Scientist: The target is an acyl carrier protein from Chloroflexota, with this sequence: MNGASILETTDTQITDKVRDVLAATFNVDASEVSPELEFGDLPQWDSMGHMDVMMALEESFGFEINAETISDLTSIALIVEHVNRKK

The starting minibinder is: SSEEEEKSLKGFSKVFMKEDVREYLEDSFPRILDFFKKAKKKSKKEKERAKRLIRAVLELDLKLVDEVVKDPDEKEALKNAIKDFEEKIEKQ

Folding the sequences together gives this model.
Amino acid sequence: MNGASILETTDTQITDKVRDVLAATFNVDASEVSPELEFGDLPQWDSMGHMDVMMALEESFGFEINAETISDLTSIALIVEHVNRKK
Amino acid sequence: SSEEEEKSLKGFSKVFMKEDVREYLEDSFPRILDFFKKAKKKSKKEKERAKRLIRAVLELDLKLVDEVVKDPDEKEALKNAIKDFEEKIEKQ
Repeated sequence: MNGASILETTDTQITDKVRDVLAATFNVDASEVSPELEFGDLPQWDSMGHMDVMMALEESFGFEINAETISDLTSIALIVEHVNRKK
Repeated sequence: SSEEEEKSLKGFSKVFMKEDVREYLEDSFPRILDFFKKAKKKSKKEKERAKRLIRAVLELDLKLVDEVVKDPDEKEALKNAIKDFEEKIEKQ
């Protein structure tokens, strides 16, 4: 078993959870939140929306938000990678 | 050239390209201030955390202005507005 295969499966499950958190935060359907979504791709994901997302992710996944995570976690892919690294 | 610019600004520029950048920032500042006021009401610890978070998102706004706004005078004016707002928060 290789690690890339396990990470891809875990990434899919975490990606869906992250998409659901963002969709709930933005009050939109999850289908509008693609796995490739980045900060600024939706009008709701602006500076204030980003703070809302980070707070919701902290509550949902238990990772710390701070200046580095706010600056670094500007896409669903980066958020998913960060969640996986915390384990 | 225009297509290349739009493509290279993907992600950071979509919000700004839809609206005047100044209007966007002026609309967002009261919302950020409201978030800060709510944090202040909870505790001193939450106030200081909110300051750090606000500083970080304002740094994203500075990056967006740098990347999207072409006129150097307007770019500097908008960056100064962001920095002034940050200082207003830091003093509280």

Colleague: The structures and outcomes here are a model's predictions, computed rather than measured.

Scientist: Would you expect Arg49Tyr, Ala56Val, Asp61Met and Leu64Ile together to loosen this binder's hold on the target?

Colleague: Yes, the predicted hold loosens, and the model finds no convincing placement for the binder. The swaps remove Arg49's salt bridge to target Glu58 and Asp61's hydrogen bond to target Ser47, and alter side chains resting on target Ala67, Ile70 and Phe39. Losing the polar anchors may matter, but no swap can be singled out. The starting design stays.

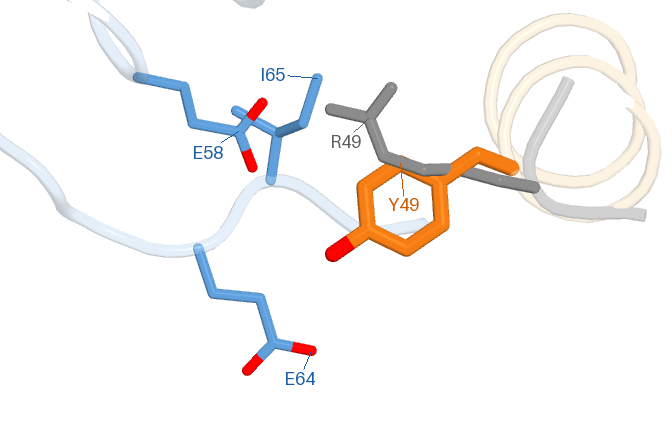
Arg49Tyr, overlaid on the earlier pose near target Glu58, Glu64 and Ile65, with the old side chain gray, the new one orange and target residues blue. The close-ups each come from a single predicted structure, whose polar contacts are dashed; the description keeps to bonds found in a majority of the models.

Scientist: Does Tyr24Asn push affinity up or down?

Colleague: Up, by prediction, making this the best design so far. Tyr24's hydrogen bond to target Ser47 goes, and Asn24 has no lasting contact, but binder Ile32 now meets target Met48. Perhaps removing the ring lets the binder's second helix settle better.

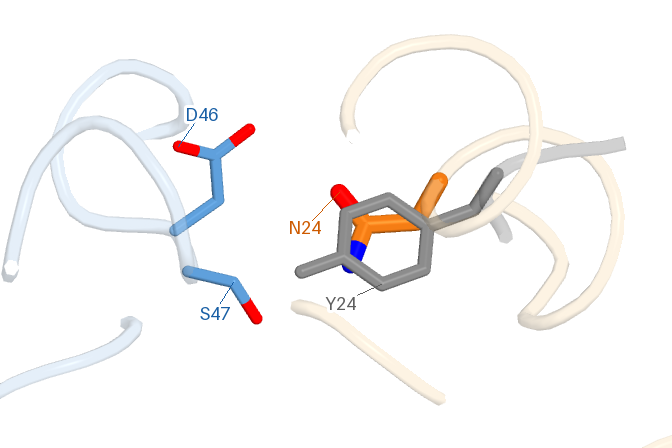
Tyr24Asn beside target Asp46 and Ser47.

Scientist: Are Glu4Asn, Val15His and Leu60Phe predicted to strengthen or weaken binding?

Colleague: Predicted to strengthen it, so all three carry forward. Leu60 only grazes target His50 and Ile70, whereas Phe60 lies against target Phe39, His50, Ser71 and Thr74, and the binder repositions. Neither Asn4 nor His15 holds a contact, so the ring filling spare room is a plausible explanation, though it isn't isolated.

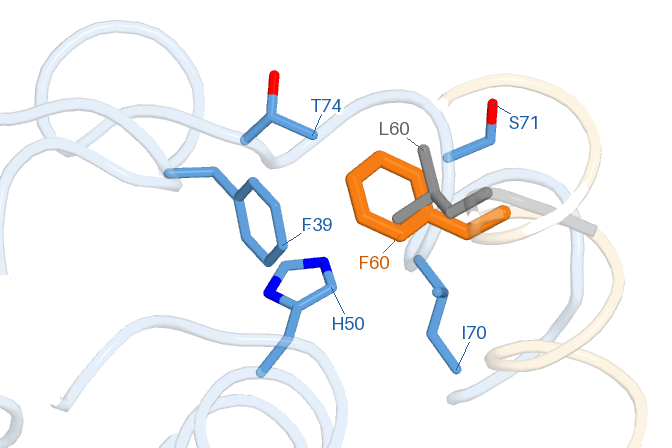
Leu60Phe among target Phe39, His50, Ile70, Ser71 and Thr74.

Scientist: Would you expect Ser28Gln to loosen the hold?

Colleague: Yes, considerably, in the model. Ser28 brushes target Ser47 and Met48. Gln28 gains a hydrogen bond to Ser47, but the binder shifts, and its Ile32 and Ile54 leave target Met51. The longer side chain seems to cost more in packing than it earns, so Ser28 stays.

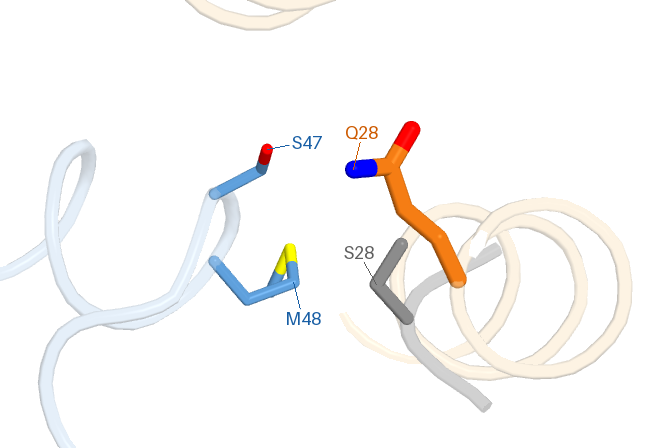
Ser28Gln beside target Ser47 and Met48.

Scientist: I'd welcome your opinion on whether Lys7Arg pushes affinity up or down.

Colleague: Up, the model says, and it is kept. Lys7 has no consistent partner, while Arg7 rests on target Leu78. Arginine keeps the charge, and its longer reach and flat tip probably help it extend the interface.

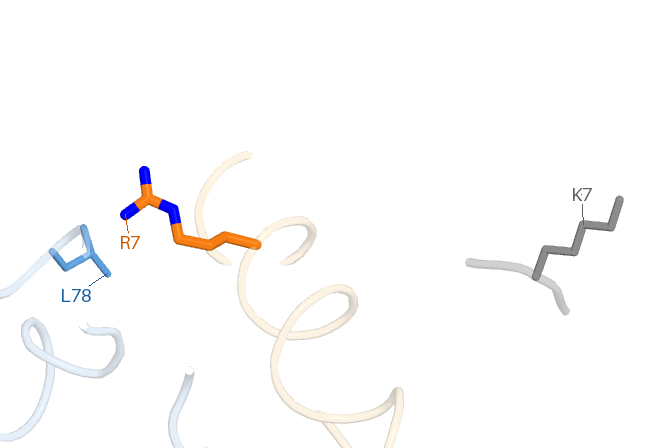
Lys7Arg near target Leu78, with the old binder overlaid on the new pose.

Scientist: Does combining Phe12Glu, Ile32Met, Leu53Ile and Phe60Leu strengthen or weaken predicted binding?

Colleague: It weakens it greatly, and none is kept. Glu12 loses the phenylalanine's contact with target Phe39, Met32 only skims target Met48, and Ile53 trades target Met55 and Ile65 for Met51. Leu60 still reaches Phe39, but the binder moves and its Phe35 leaves Met48. Disturbing several hydrophobic contacts at once is the likely cost.

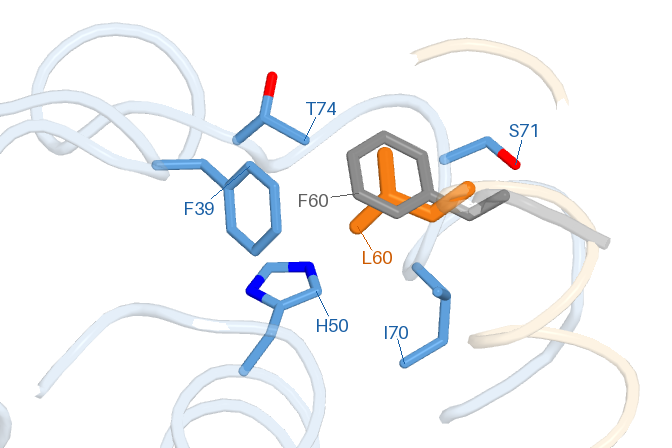
Phe60Leu among target Phe39, His50, Ile70, Ser71 and Thr74.

Scientist: Would Gly11Ala, Arg31Lys, Ala56Met and Lys63Arg loosen the hold?

Colleague: Yes, the predicted hold is far looser, so all are dropped. Yet Lys31 keeps the salt bridge to target Asp46, Arg63 gains a hydrogen bond to target Ser71, and position 11 remains marginal. Met56 trades target Ala67 for Asn66, and binder Phe16 leaves target Gly40. Crowding at 56 is possible, but the contacts don't explain so large a drop.

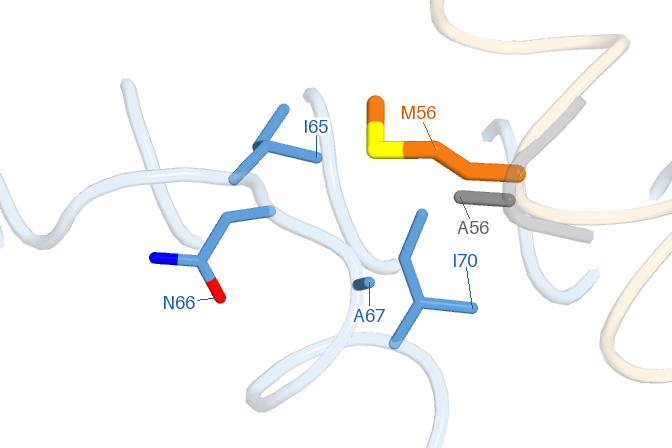
Ala56Met beside target Ile65, Asn66, Ala67 and Ile70.

Scientist: Does Arg31Tyr send affinity up or down?

Colleague: Sharply down, by prediction. Tyr31 still touches target Met48 and adds Met51 and a hydrogen bond to target Asp52, but the salt bridge to target Asp46 goes. The binder shifts, and its Ile32 and Phe35 lose Met48. Arg31 stays; its charge pairing probably helps align this helix.

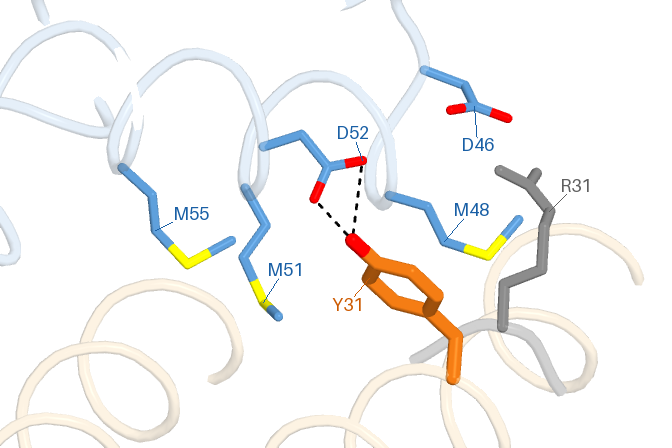
Arg31Tyr among target Asp46, Met48, Met51, Asp52 and Met55.

Scientist: Is the Leu53Glu variant predicted to strengthen or weaken binding?

Colleague: Predicted to weaken it severely, with no reliable bound arrangement. Leu53, which stays, sits against target Met55 and Ile65. Glutamate would put a charge on that greasy patch, near the target's own negative Glu58, which likely accounts for the loss.

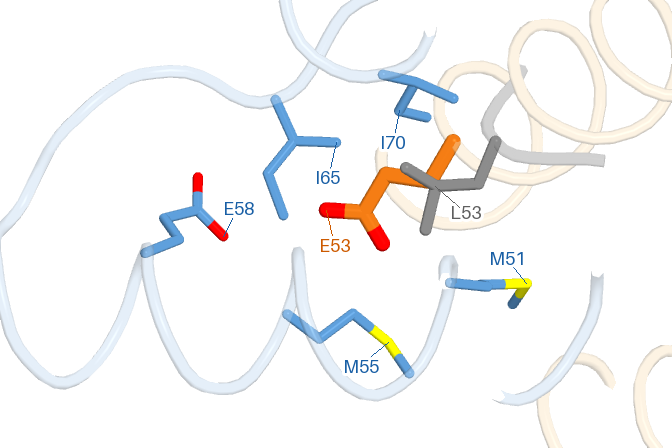
Leu53Glu near target Met51, Met55, Glu58, Ile65 and Ile70.

Scientist: Would you expect Phe12Ile to loosen the hold?

Colleague: No, the modelled hold tightens, giving the best design so far. Like Phe12, Ile12 touches target Phe39, but it adds target Thr74 and a backbone hydrogen bond to target Glu38. Binder Asn4 now meets target Asp72, and binder Glu5 hydrogen-bonds to target Ser71 and Asp72. The compact, branched side chain apparently lets the first helix lie closer.

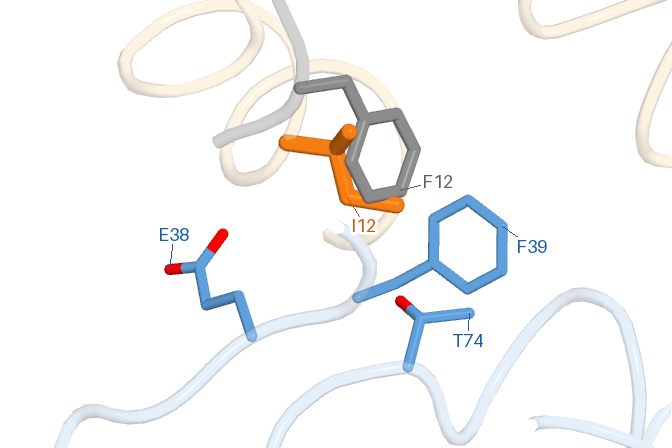
Phe12Ile beside target Glu38, Phe39 and Thr74.

Scientist: Do Asn4Glu, Gly11Ser and Ile12Tyr push affinity up or down?

Colleague: Down, in the prediction, so none is kept. Positions 4 and 12 lose their contacts, binder Glu5 and Ser8 lose hydrogen bonds to target Ser71, and position 11 still only grazes target Glu38. Tyrosine may be too bulky, or Glu4 may be repelled by target Asp72.

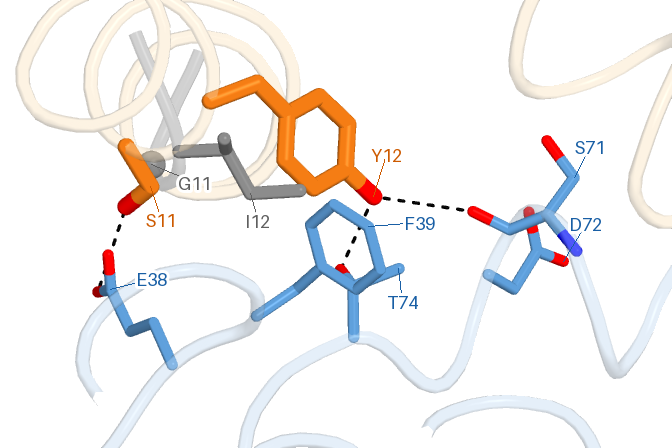
Ile12Tyr and Gly11Ser near target Glu38, Phe39, Ser71, Asp72 and Thr74.

Scientist: Are Asn4Glu, Ile12Phe and His15Ala predicted to strengthen or weaken binding?

Colleague: Predicted to weaken it greatly, and they are discarded. The binder shifts, none of the three new residues keeps a contact, and its Glu5 again loses its hydrogen bonds. Like the previous design, this pairs an acid at 4 with a ring at 12, so their effects remain entangled.

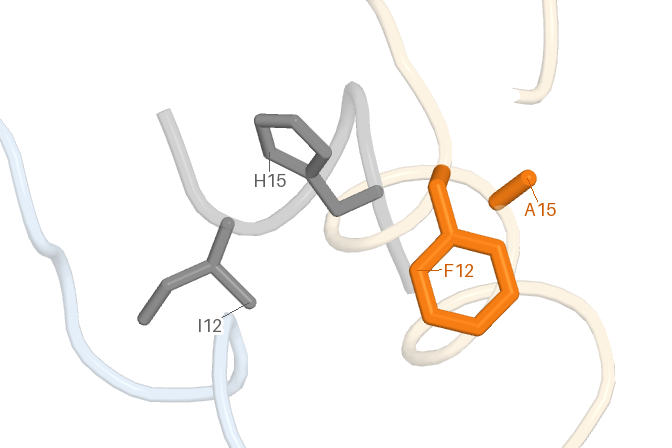
Ile12Phe and His15Ala, with the old binder overlaid on the new pose and no target residue near enough to draw.

Scientist: With Ile12 in place, would Ser28Gln loosen the hold?

Colleague: Yes, by a wide predicted margin. Ser28 nestles against target Asp46 and Ser47, whereas Gln28 meets Ser47 and Met48. The binder moves, and its Asn4 and Glu5 lose target Asp72. Extra length here seems to disturb even distant contacts, so serine stays.

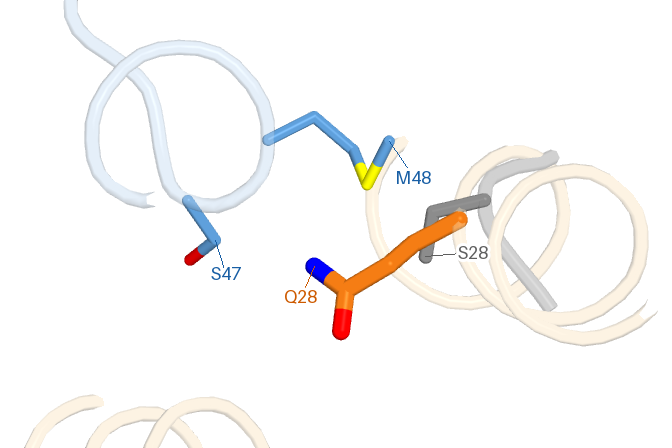
Ser28Gln near target Ser47 and Met48, with the old binder overlaid on the new pose.

Scientist: Does Asn24Tyr push affinity up or down?

Colleague: Far down, the model predicts, so Asn24 stays. By now it rests on target Asp46. Tyrosine touches target Ser47 instead, and binder Asn4 and Glu5 again lose target Asp72. This fits the earlier suggestion that a ring here hinders close seating.

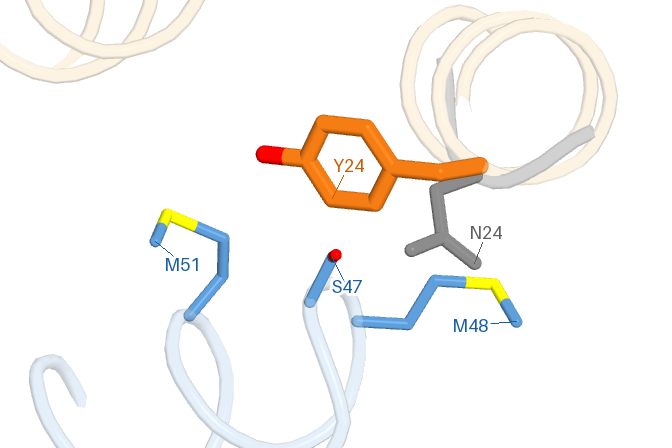
Asn24Tyr near target Ser47, Met48 and Met51, with the old binder overlaid on the new pose.

Scientist: Do Phe16Met, Met17Glu, Lys18Arg and Ala56Gly strengthen or weaken predicted binding?

Colleague: They strengthen it, and all carry forward. Met16 keeps the phenylalanine's contacts with target Phe39 and Gly40, while positions 17 and 18 have no regular partners. Gly56 gives up target Ala67 and only brushes Ile70. Although binder Glu5 loses its bond to target Ser71, binder Asn24 gains hydrogen bonds to target Ser47, and binder Ser28 to target Asp46. Less bulk may permit that fit, but no single swap can take credit.

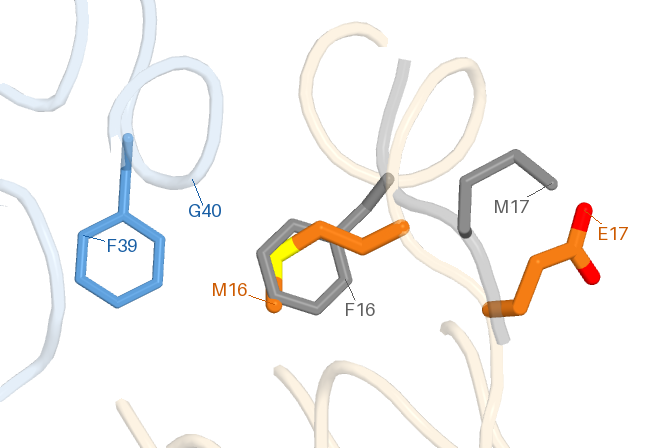
Phe16Met and Met17Glu near target Phe39 and Gly40.

Scientist: On this background, would you expect Ser28Gln to loosen the hold?

Colleague: Yes, the predicted loss is large. Ser28 hydrogen-bonds to target Asp46 and the backbone of target Ser47 and Met48. Gln28 makes none of those bonds, and binder Ile12 loses target Glu38 and Thr74. Serine stays, its short reach apparently suiting this tight spot.

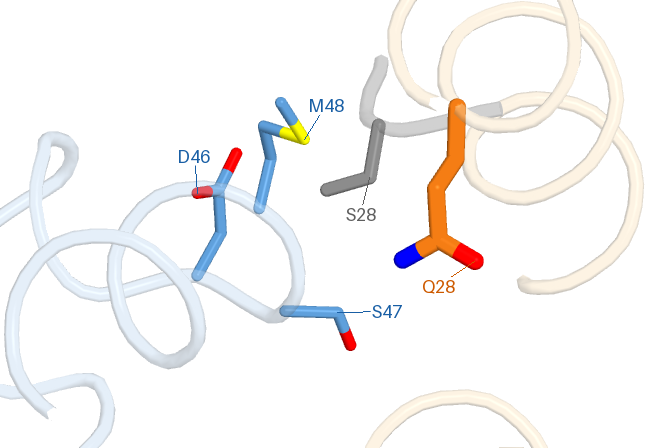
Ser28Gln beside target Asp46, Ser47 and Met48.

Scientist: Do Ile12Met, Asn24Tyr, Glu67Leu and Glu87Lys push affinity up or down?

Colleague: Steeply down, by prediction, with no trustworthy placement. Binder Glu67 and Glu87 have no stable target contacts to lose, but Ile12 rests on target Phe39 and Thr74, and Asn24 bonds to target Ser47. Tyr24 is a suspect given its showing alone, though the others may contribute.

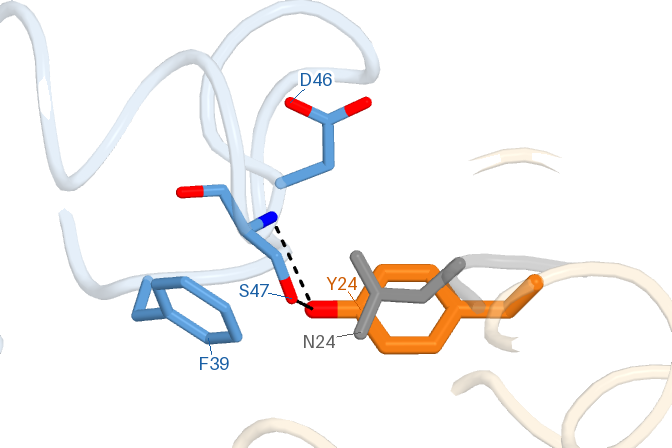
Asn24Tyr near target Phe39, Asp46 and Ser47.

Scientist: Which design is best overall?

Colleague: The one that adds Phe16Met, Met17Glu, Lys18Arg and Ala56Gly to the earlier kept swaps. Its predicted binding is far better than the start's, and its interface is modelled with confidence. Its sequence is: SSENEERSLKGISKHMEREDVRENLEDSFPRILDFFKKAKKKSKKEKERAKRLIRGVLEFDLKLVDEVVKDPDEKEALKNAIKDFEEKIEKQ

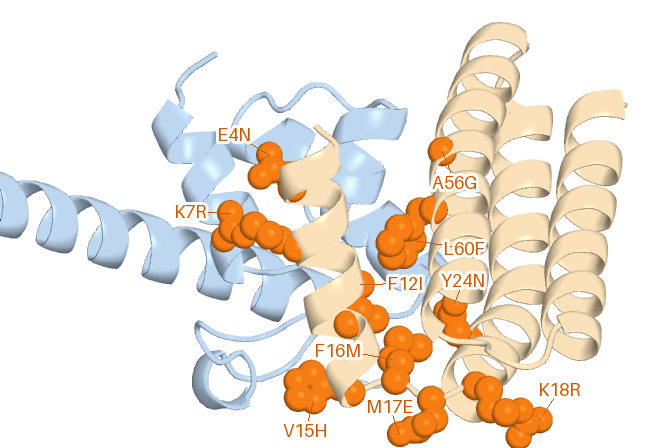
The final complex, with the target pale blue, the binder pale orange and side chains that differ from the start as orange spheres.

Scientist: What does this target want from a binder?

Colleague: The predictions favor hydrophobic cover for two patches. Binder Ile32, Phe35, Leu53, Ile54 and Val57 cover target Met48, Met51 and Met55, while binder Ile12, Met16, Phe60 and Leu64 surround target Phe39.

Around target Asp46 and Ser47, they favor short hydrogen-bonding side chains: the binder's Asn24, Ser28 and Asp61. Binder Ser8 similarly bonds to target Ser71 and Thr74. Positive charges meet the target's acids, with binder Arg7, Arg31 and Arg49 pairing with Glu81, Asp46 and Glu58 respectively.

In the binder, the predictions argue against glutamine at 28, tyrosine at 24 or 31, glutamate at 53, and a ring in place of Ile12. A new local contact seems a poor trade when it unseats the rest of the interface.